Our starting design was a helical minibinder of 66 residues, modelled with its second helix lying across a helix-turn-helix domain-containing protein from Muribaculaceae. All structures and outcomes here were computed, and none was measured.

The target: MRKFKGVAEPLGTGLSHEETLLLLNAGYDVGEIAATKGIKERTVYGHIAGLIRDDKLSDFSSVITREQYLRVMAVAKENPEEMYTILADEMPPGLPGVALAISDYLLRQKDK

The starting binder: MSDNERLARFMNASELEAYISFTIRVAARGGPKELRAAIAEVRELIRIWRRIKAANPDADDDDADQ

On that second helix, Phe22 sat in a largely nonpolar target pocket, while Glu15, Glu17, Arg25 and Arg29 formed salt bridges with target Arg42, Arg53, Asp104 and Asp111, respectively. Earlier in the binder's chain, Leu7 and Met11 rested against target Tyr84. This design was our first lead, and each step was built on, and compared with, the current lead.

In the first step, introducing Leu7Ser/Arg29Glu into the binder sharply lowered its predicted affinity. No reliable bound structure emerged, so we can reason only from the old contacts. Serine offered target Tyr84 less nonpolar surface than leucine had, and glutamate put a negative charge where arginine had paired with target Asp111. Either mutation could have been responsible.

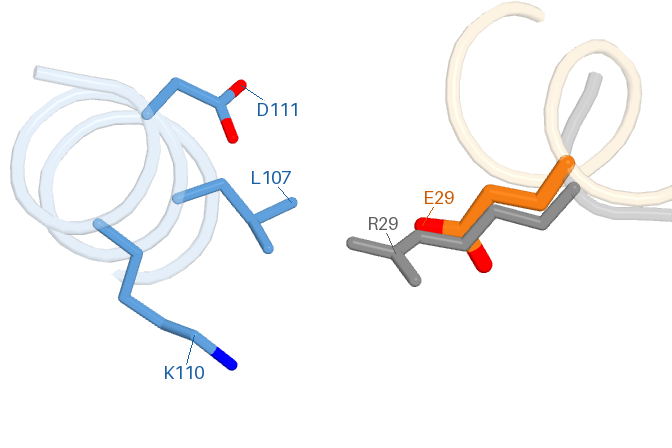
Arg29Glu is shown near target Leu107, Lys110 and Asp111, with the old side chain gray, the new one orange and target residues blue. The close-ups each come from a single predicted structure, whose polar contacts are dashed; the text goes by what most predictions agree on, which may be fewer bonds.

Next came Ser21Lys, which was predicted to bind far less strongly than the current lead. The serine had hydrogen-bonded to target Asp104. Lysine might seem a natural partner for an aspartate, but the variant could not be placed with confidence, and I suspect the long side chain lacked room.

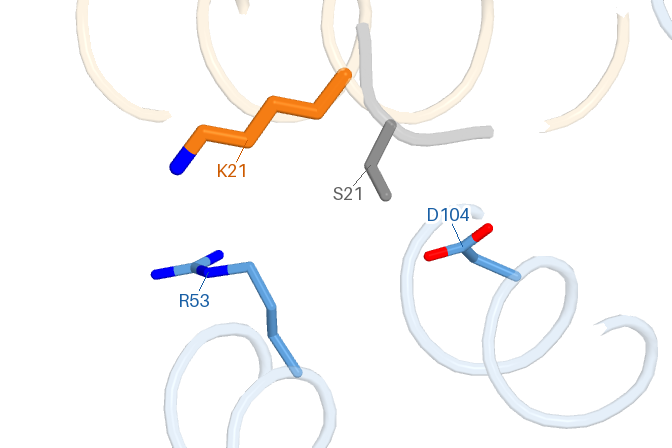
Ser21Lys is overlaid on the earlier design's pose, beside target Arg53 and Asp104.

Then Tyr19Leu/Phe22His, and its computed consequence for complex formation: a large loss. Both aromatic rings had touched target Leu100, and Phe22 had also reached target Pro80, Met83, Ser103, Asp104 and Leu107. The new arrangement was uncertain. Polar histidine probably suited that pocket poorly, although this step could not separate the two mutations.

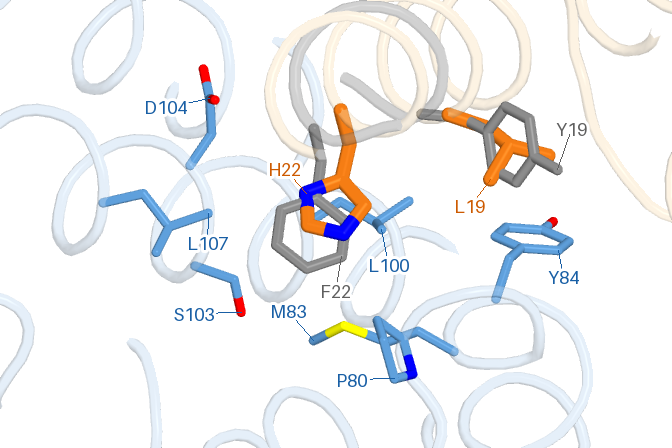
Tyr19Leu/Phe22His is overlaid on the earlier pose, among target residues including Pro80, Met83, Leu100 and Leu107.

With Ser14Asn in place, the modelled binder engaged the target far worse than the current lead did. This second-helix serine had nestled against target Gly46 and hydrogen-bonded to its backbone. Glycine lets a neighboring helix come very close, so asparagine may have been too bulky, though no trustworthy pose confirmed it.

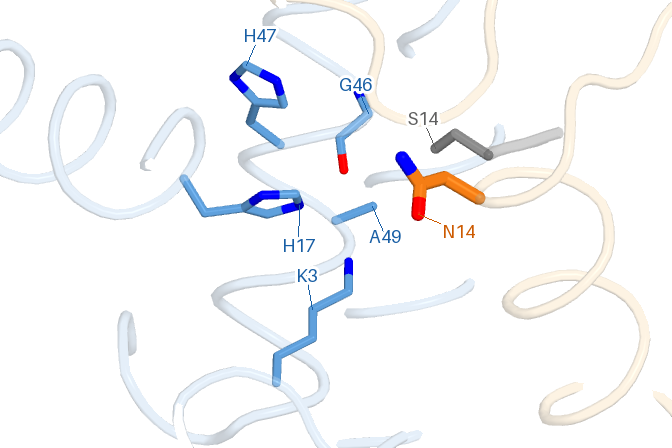
Ser14Asn is shown with target residues including His17, Gly46, His47 and Ala49.

With Met11Leu, predicted binding came out much weaker. From the loop before the second helix, methionine had leaned on target Tyr84, whereas the variant found no convincing position. Leucine is also nonpolar, so I would suspect its shorter, branched shape.

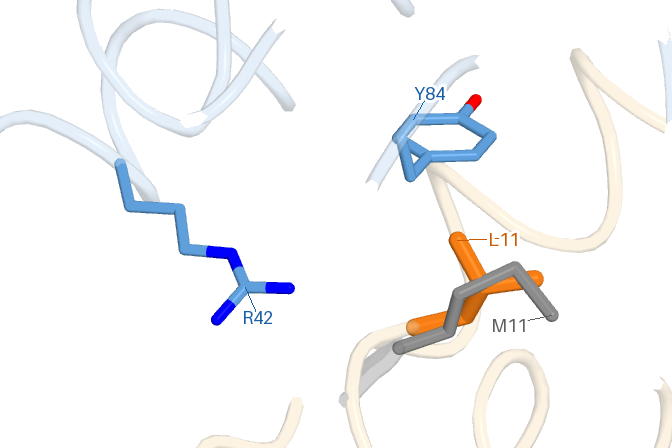
Met11Leu is shown beside target Arg42 and Tyr84.

As I read the prediction, Phe10Lys was a gain for binding. Phenylalanine, in the first helix, had contributed a hydrogen bond through its backbone to target Arg42. Lysine kept that bond, added another from its backbone to target Tyr84, and lay against that tyrosine. The extra hold on Tyr84 plausibly explained the gain, and this variant became the current lead.

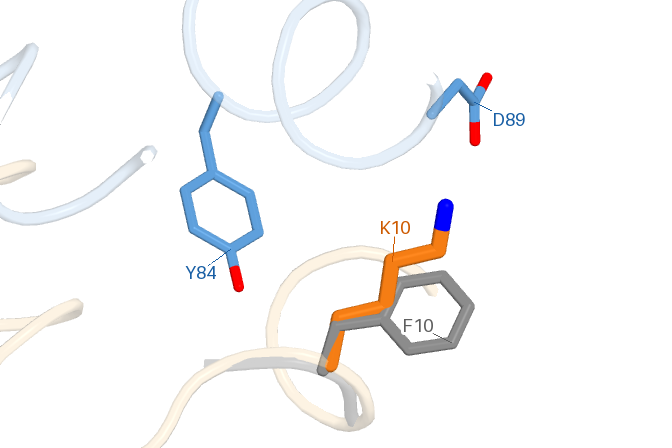
Phe10Lys is shown with target Tyr84 and Asp89.

Introducing Glu15Gln into that new lead greatly reduced its expected affinity. Glutamate had paired with target Arg42, packed against and hydrogen-bonded to target Tyr84, and bonded to the backbone of target Gly94. Glutamine, nearly identical in shape but neutral, gave no dependable complex, which suggested that the charge mattered.

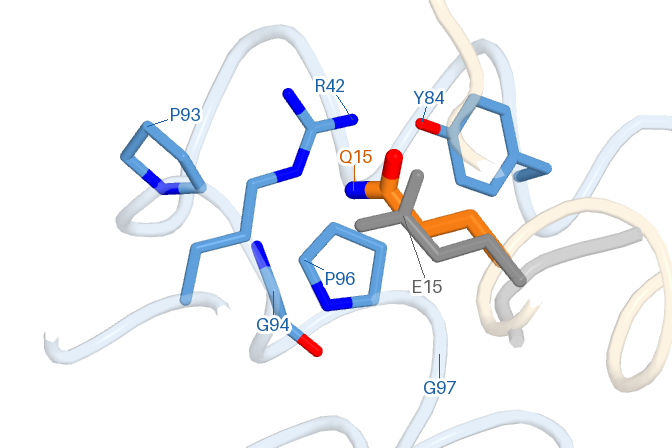
Glu15Gln is overlaid on the earlier pose, near target Arg42, Tyr84 and Gly94.

The Glu15Lys/Asp61Glu variant was computed to bind far more weakly than the current lead. Its placement was unresolved, but lysine would have faced target Arg42 with a like charge. Asp61, in the binder's tail, had only grazed target Lys40, making that mutation the less likely cause.

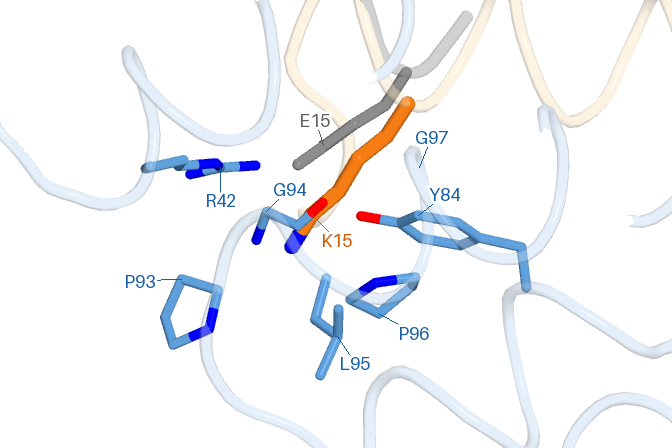
Glu15Lys is overlaid on the earlier pose, with target Arg42, Tyr84 and Pro93 through Gly97.

For Asn12Gln, the predicted consequence was a large loss of binding. This loop asparagine had merely brushed target Arg42, yet lengthening it by one methylene left no credible bound model. The contacts did not explain this result.

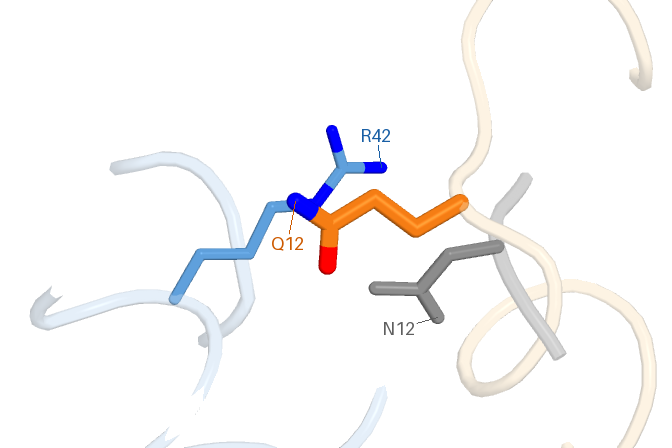
Asn12Gln is overlaid on the earlier pose, next to target Arg42.

With Phe22Met in place, the target was predicted to be engaged far worse than by the current lead. No clear pose emerged, although methionine preserved the nonpolar character. I infer that the target pocket between Pro80 and Leu107 preferred a broad, rigid ring to a flexible chain.

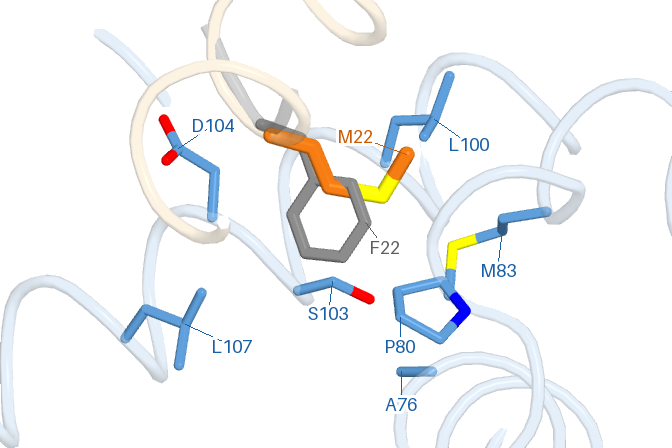
Phe22Met is overlaid on the earlier pose, among target residues including Pro80, Met83, Leu100 and Leu107.

With Asp61Pro, computed binding came out weaker. The aspartate's glancing contact with target Lys40 disappeared, and proline found no lasting partner. Lost charge attraction or a stiffened tail could have contributed, but so faint a contact settled little.

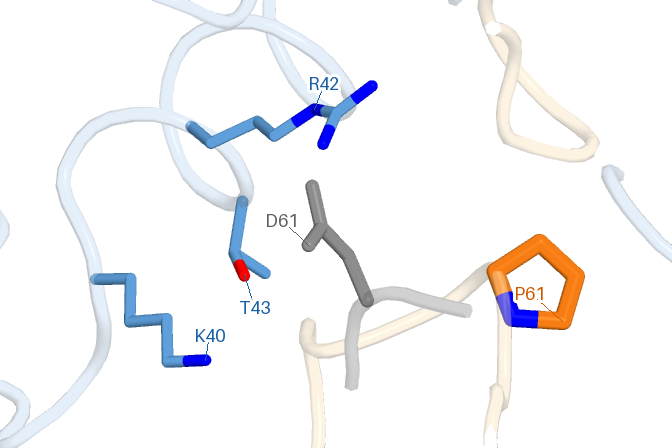
Asp61Pro is shown with target Lys40, Arg42 and Thr43.

Ile46Gln was, by my reading of the model, a gain for binding. Isoleucine, on the third helix, had packed against target Val7, whereas glutamine only skimmed target Gly6, Val7 and Ala8. New packing appeared elsewhere: binder Ile24 met target Met1, and binder Leu35 and Ile39 met target Phe4. Perhaps the mutation let the target's N-terminal segment settle differently. It joined Phe10Lys in the current lead.

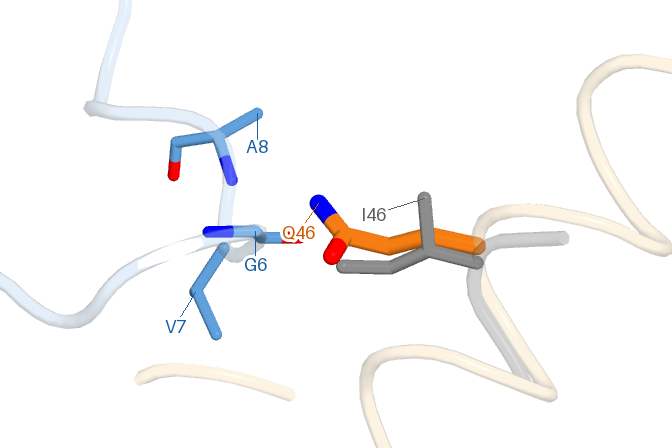
Ile46Gln is shown beside target Gly6, Val7 and Ala8.

Introducing Arg29Leu lowered the predicted affinity. Leucine retained the packing against target Leu107 and removed a like charge near target Lys110, but gave up the salt bridge to target Asp111. Farther off, binder Glu15 lost its hold on target Tyr84, binder Ser21 lost its bond to target Asp104, and binder Asp3 approached the similarly charged target Glu81 and Glu82. Packing alone apparently could not replace arginine's charge.

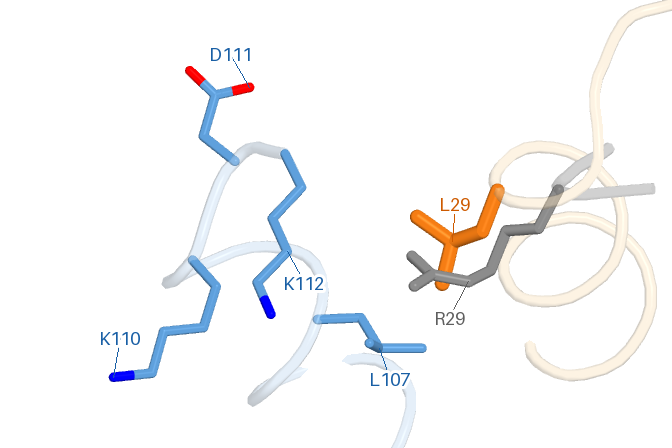
Arg29Leu is shown with target Leu107, Lys110, Asp111 and Lys112.

The Ala18Ser variant was expected to bind about as strongly as the current lead. On the second helix, serine kept alanine's contact with target Leu100, added one with Ala101, and hydrogen-bonded to the target's Arg53 and Gly97 backbone. Binder Ser14 also gained bonds to target Arg53. However, binder Glu15 lost its bond to target Gly94, and binder Asp61 lost a salt bridge that it made to target Lys40 in this lead. The changes seemed to cancel, and the lead stood.

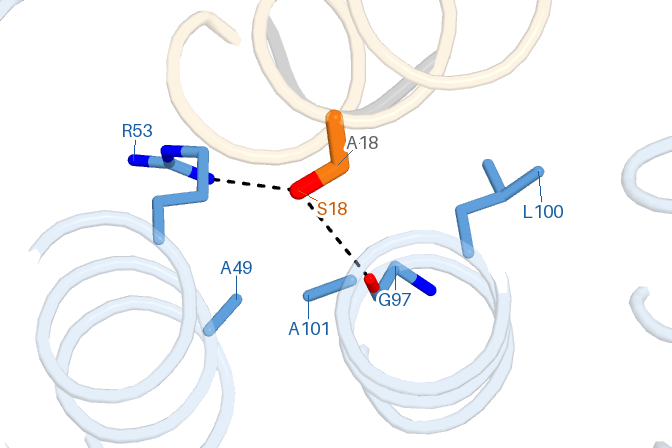
Ala18Ser is shown among target Ala49, Arg53, Gly97, Leu100 and Ala101.

Then Glu15Lys alone, and its modelled effect on complex formation: a large loss. No reliable pose replaced glutamate's network with target Arg42, Tyr84 and Gly94. The reversal was thus damaging without Asp61Glu and, like the glutamine variant, pointed to a need for negative charge here.

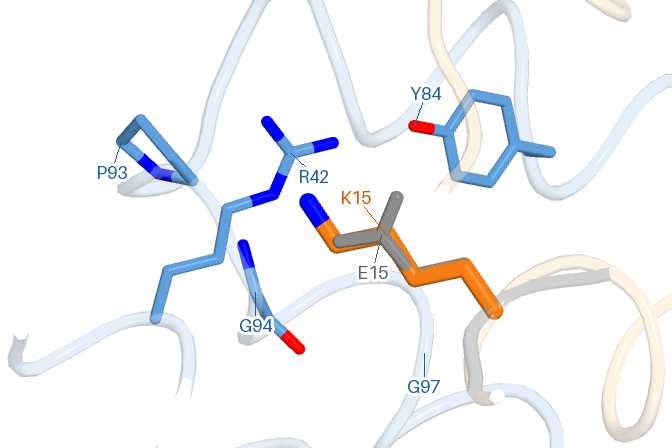
Glu15Lys is overlaid on the earlier pose, near target Arg42, Tyr84, Pro93, Gly94 and Gly97.

With Asp3Lys/Ala18Ser in place, the target was predicted to be engaged better than by the current lead. Asp3, on the first helix, had lacked a steady partner. Lysine formed a salt bridge with target Glu82 and hydrogen-bonded to the backbone of target Glu81, while binder Ser18 and Ser14 made the contacts seen with Ala18Ser alone. Binder Gln46 now packed against target Val7, although binder Ile24 and Asp61 let go of target Met1 and Lys40, respectively. Since Ala18Ser alone had made little difference to the same lead, Asp3Lys probably supplied the gain, possibly in concert with the serine. Both were kept.

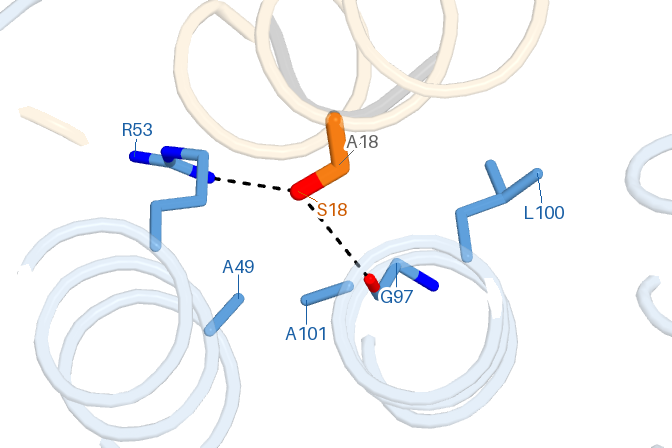
Ala18Ser is shown with target Ala49, Arg53, Gly97, Leu100 and Ala101.

The best design overall therefore carried Asp3Lys/Phe10Lys/Ala18Ser/Ile46Gln. It had a confidently modelled interface and was predicted to bind far better than the start.

Its sequence: MSKNERLARKMNASELESYISFTIRVAARGGPKELRAAIAEVRELQRIWRRIKAANPDADDDDADQ

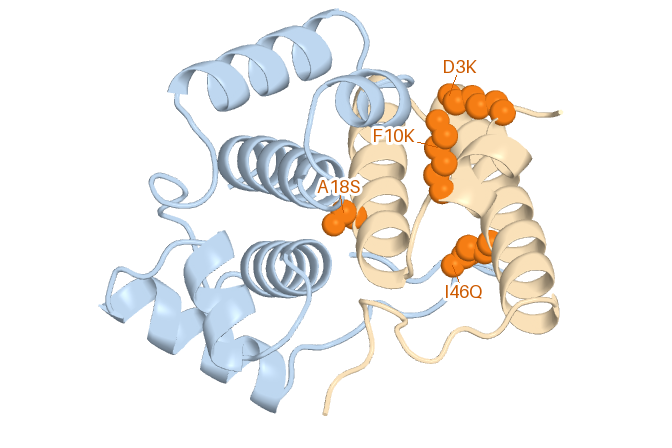
The whole final complex is shown with the target pale blue, the binder pale orange and the side chains that differ from the start as orange spheres.

So what did this target want from a binder? The predictions favored a closely fitted second helix: glutamate at 15 facing target Arg42 and Tyr84, phenylalanine at 22 in the nonpolar pocket, small serines at 14 and 21, and arginine at 29 reaching target Asp111. Position 18 accepted alanine or serine. Around that core, they favored lysine at 10 and methionine at 11 against target Tyr84, lysine at 3 beside the target's acidic loop, and glutamine over isoleucine at 46. They argued against removing or reversing the charges at 15 and 29, enlarging the serines at 14 and 21, or putting proline at 61. Even mild-looking swaps at 11, 12 and 22 carried a heavy predicted cost, so a similar side chain was no guarantee of a similar fit.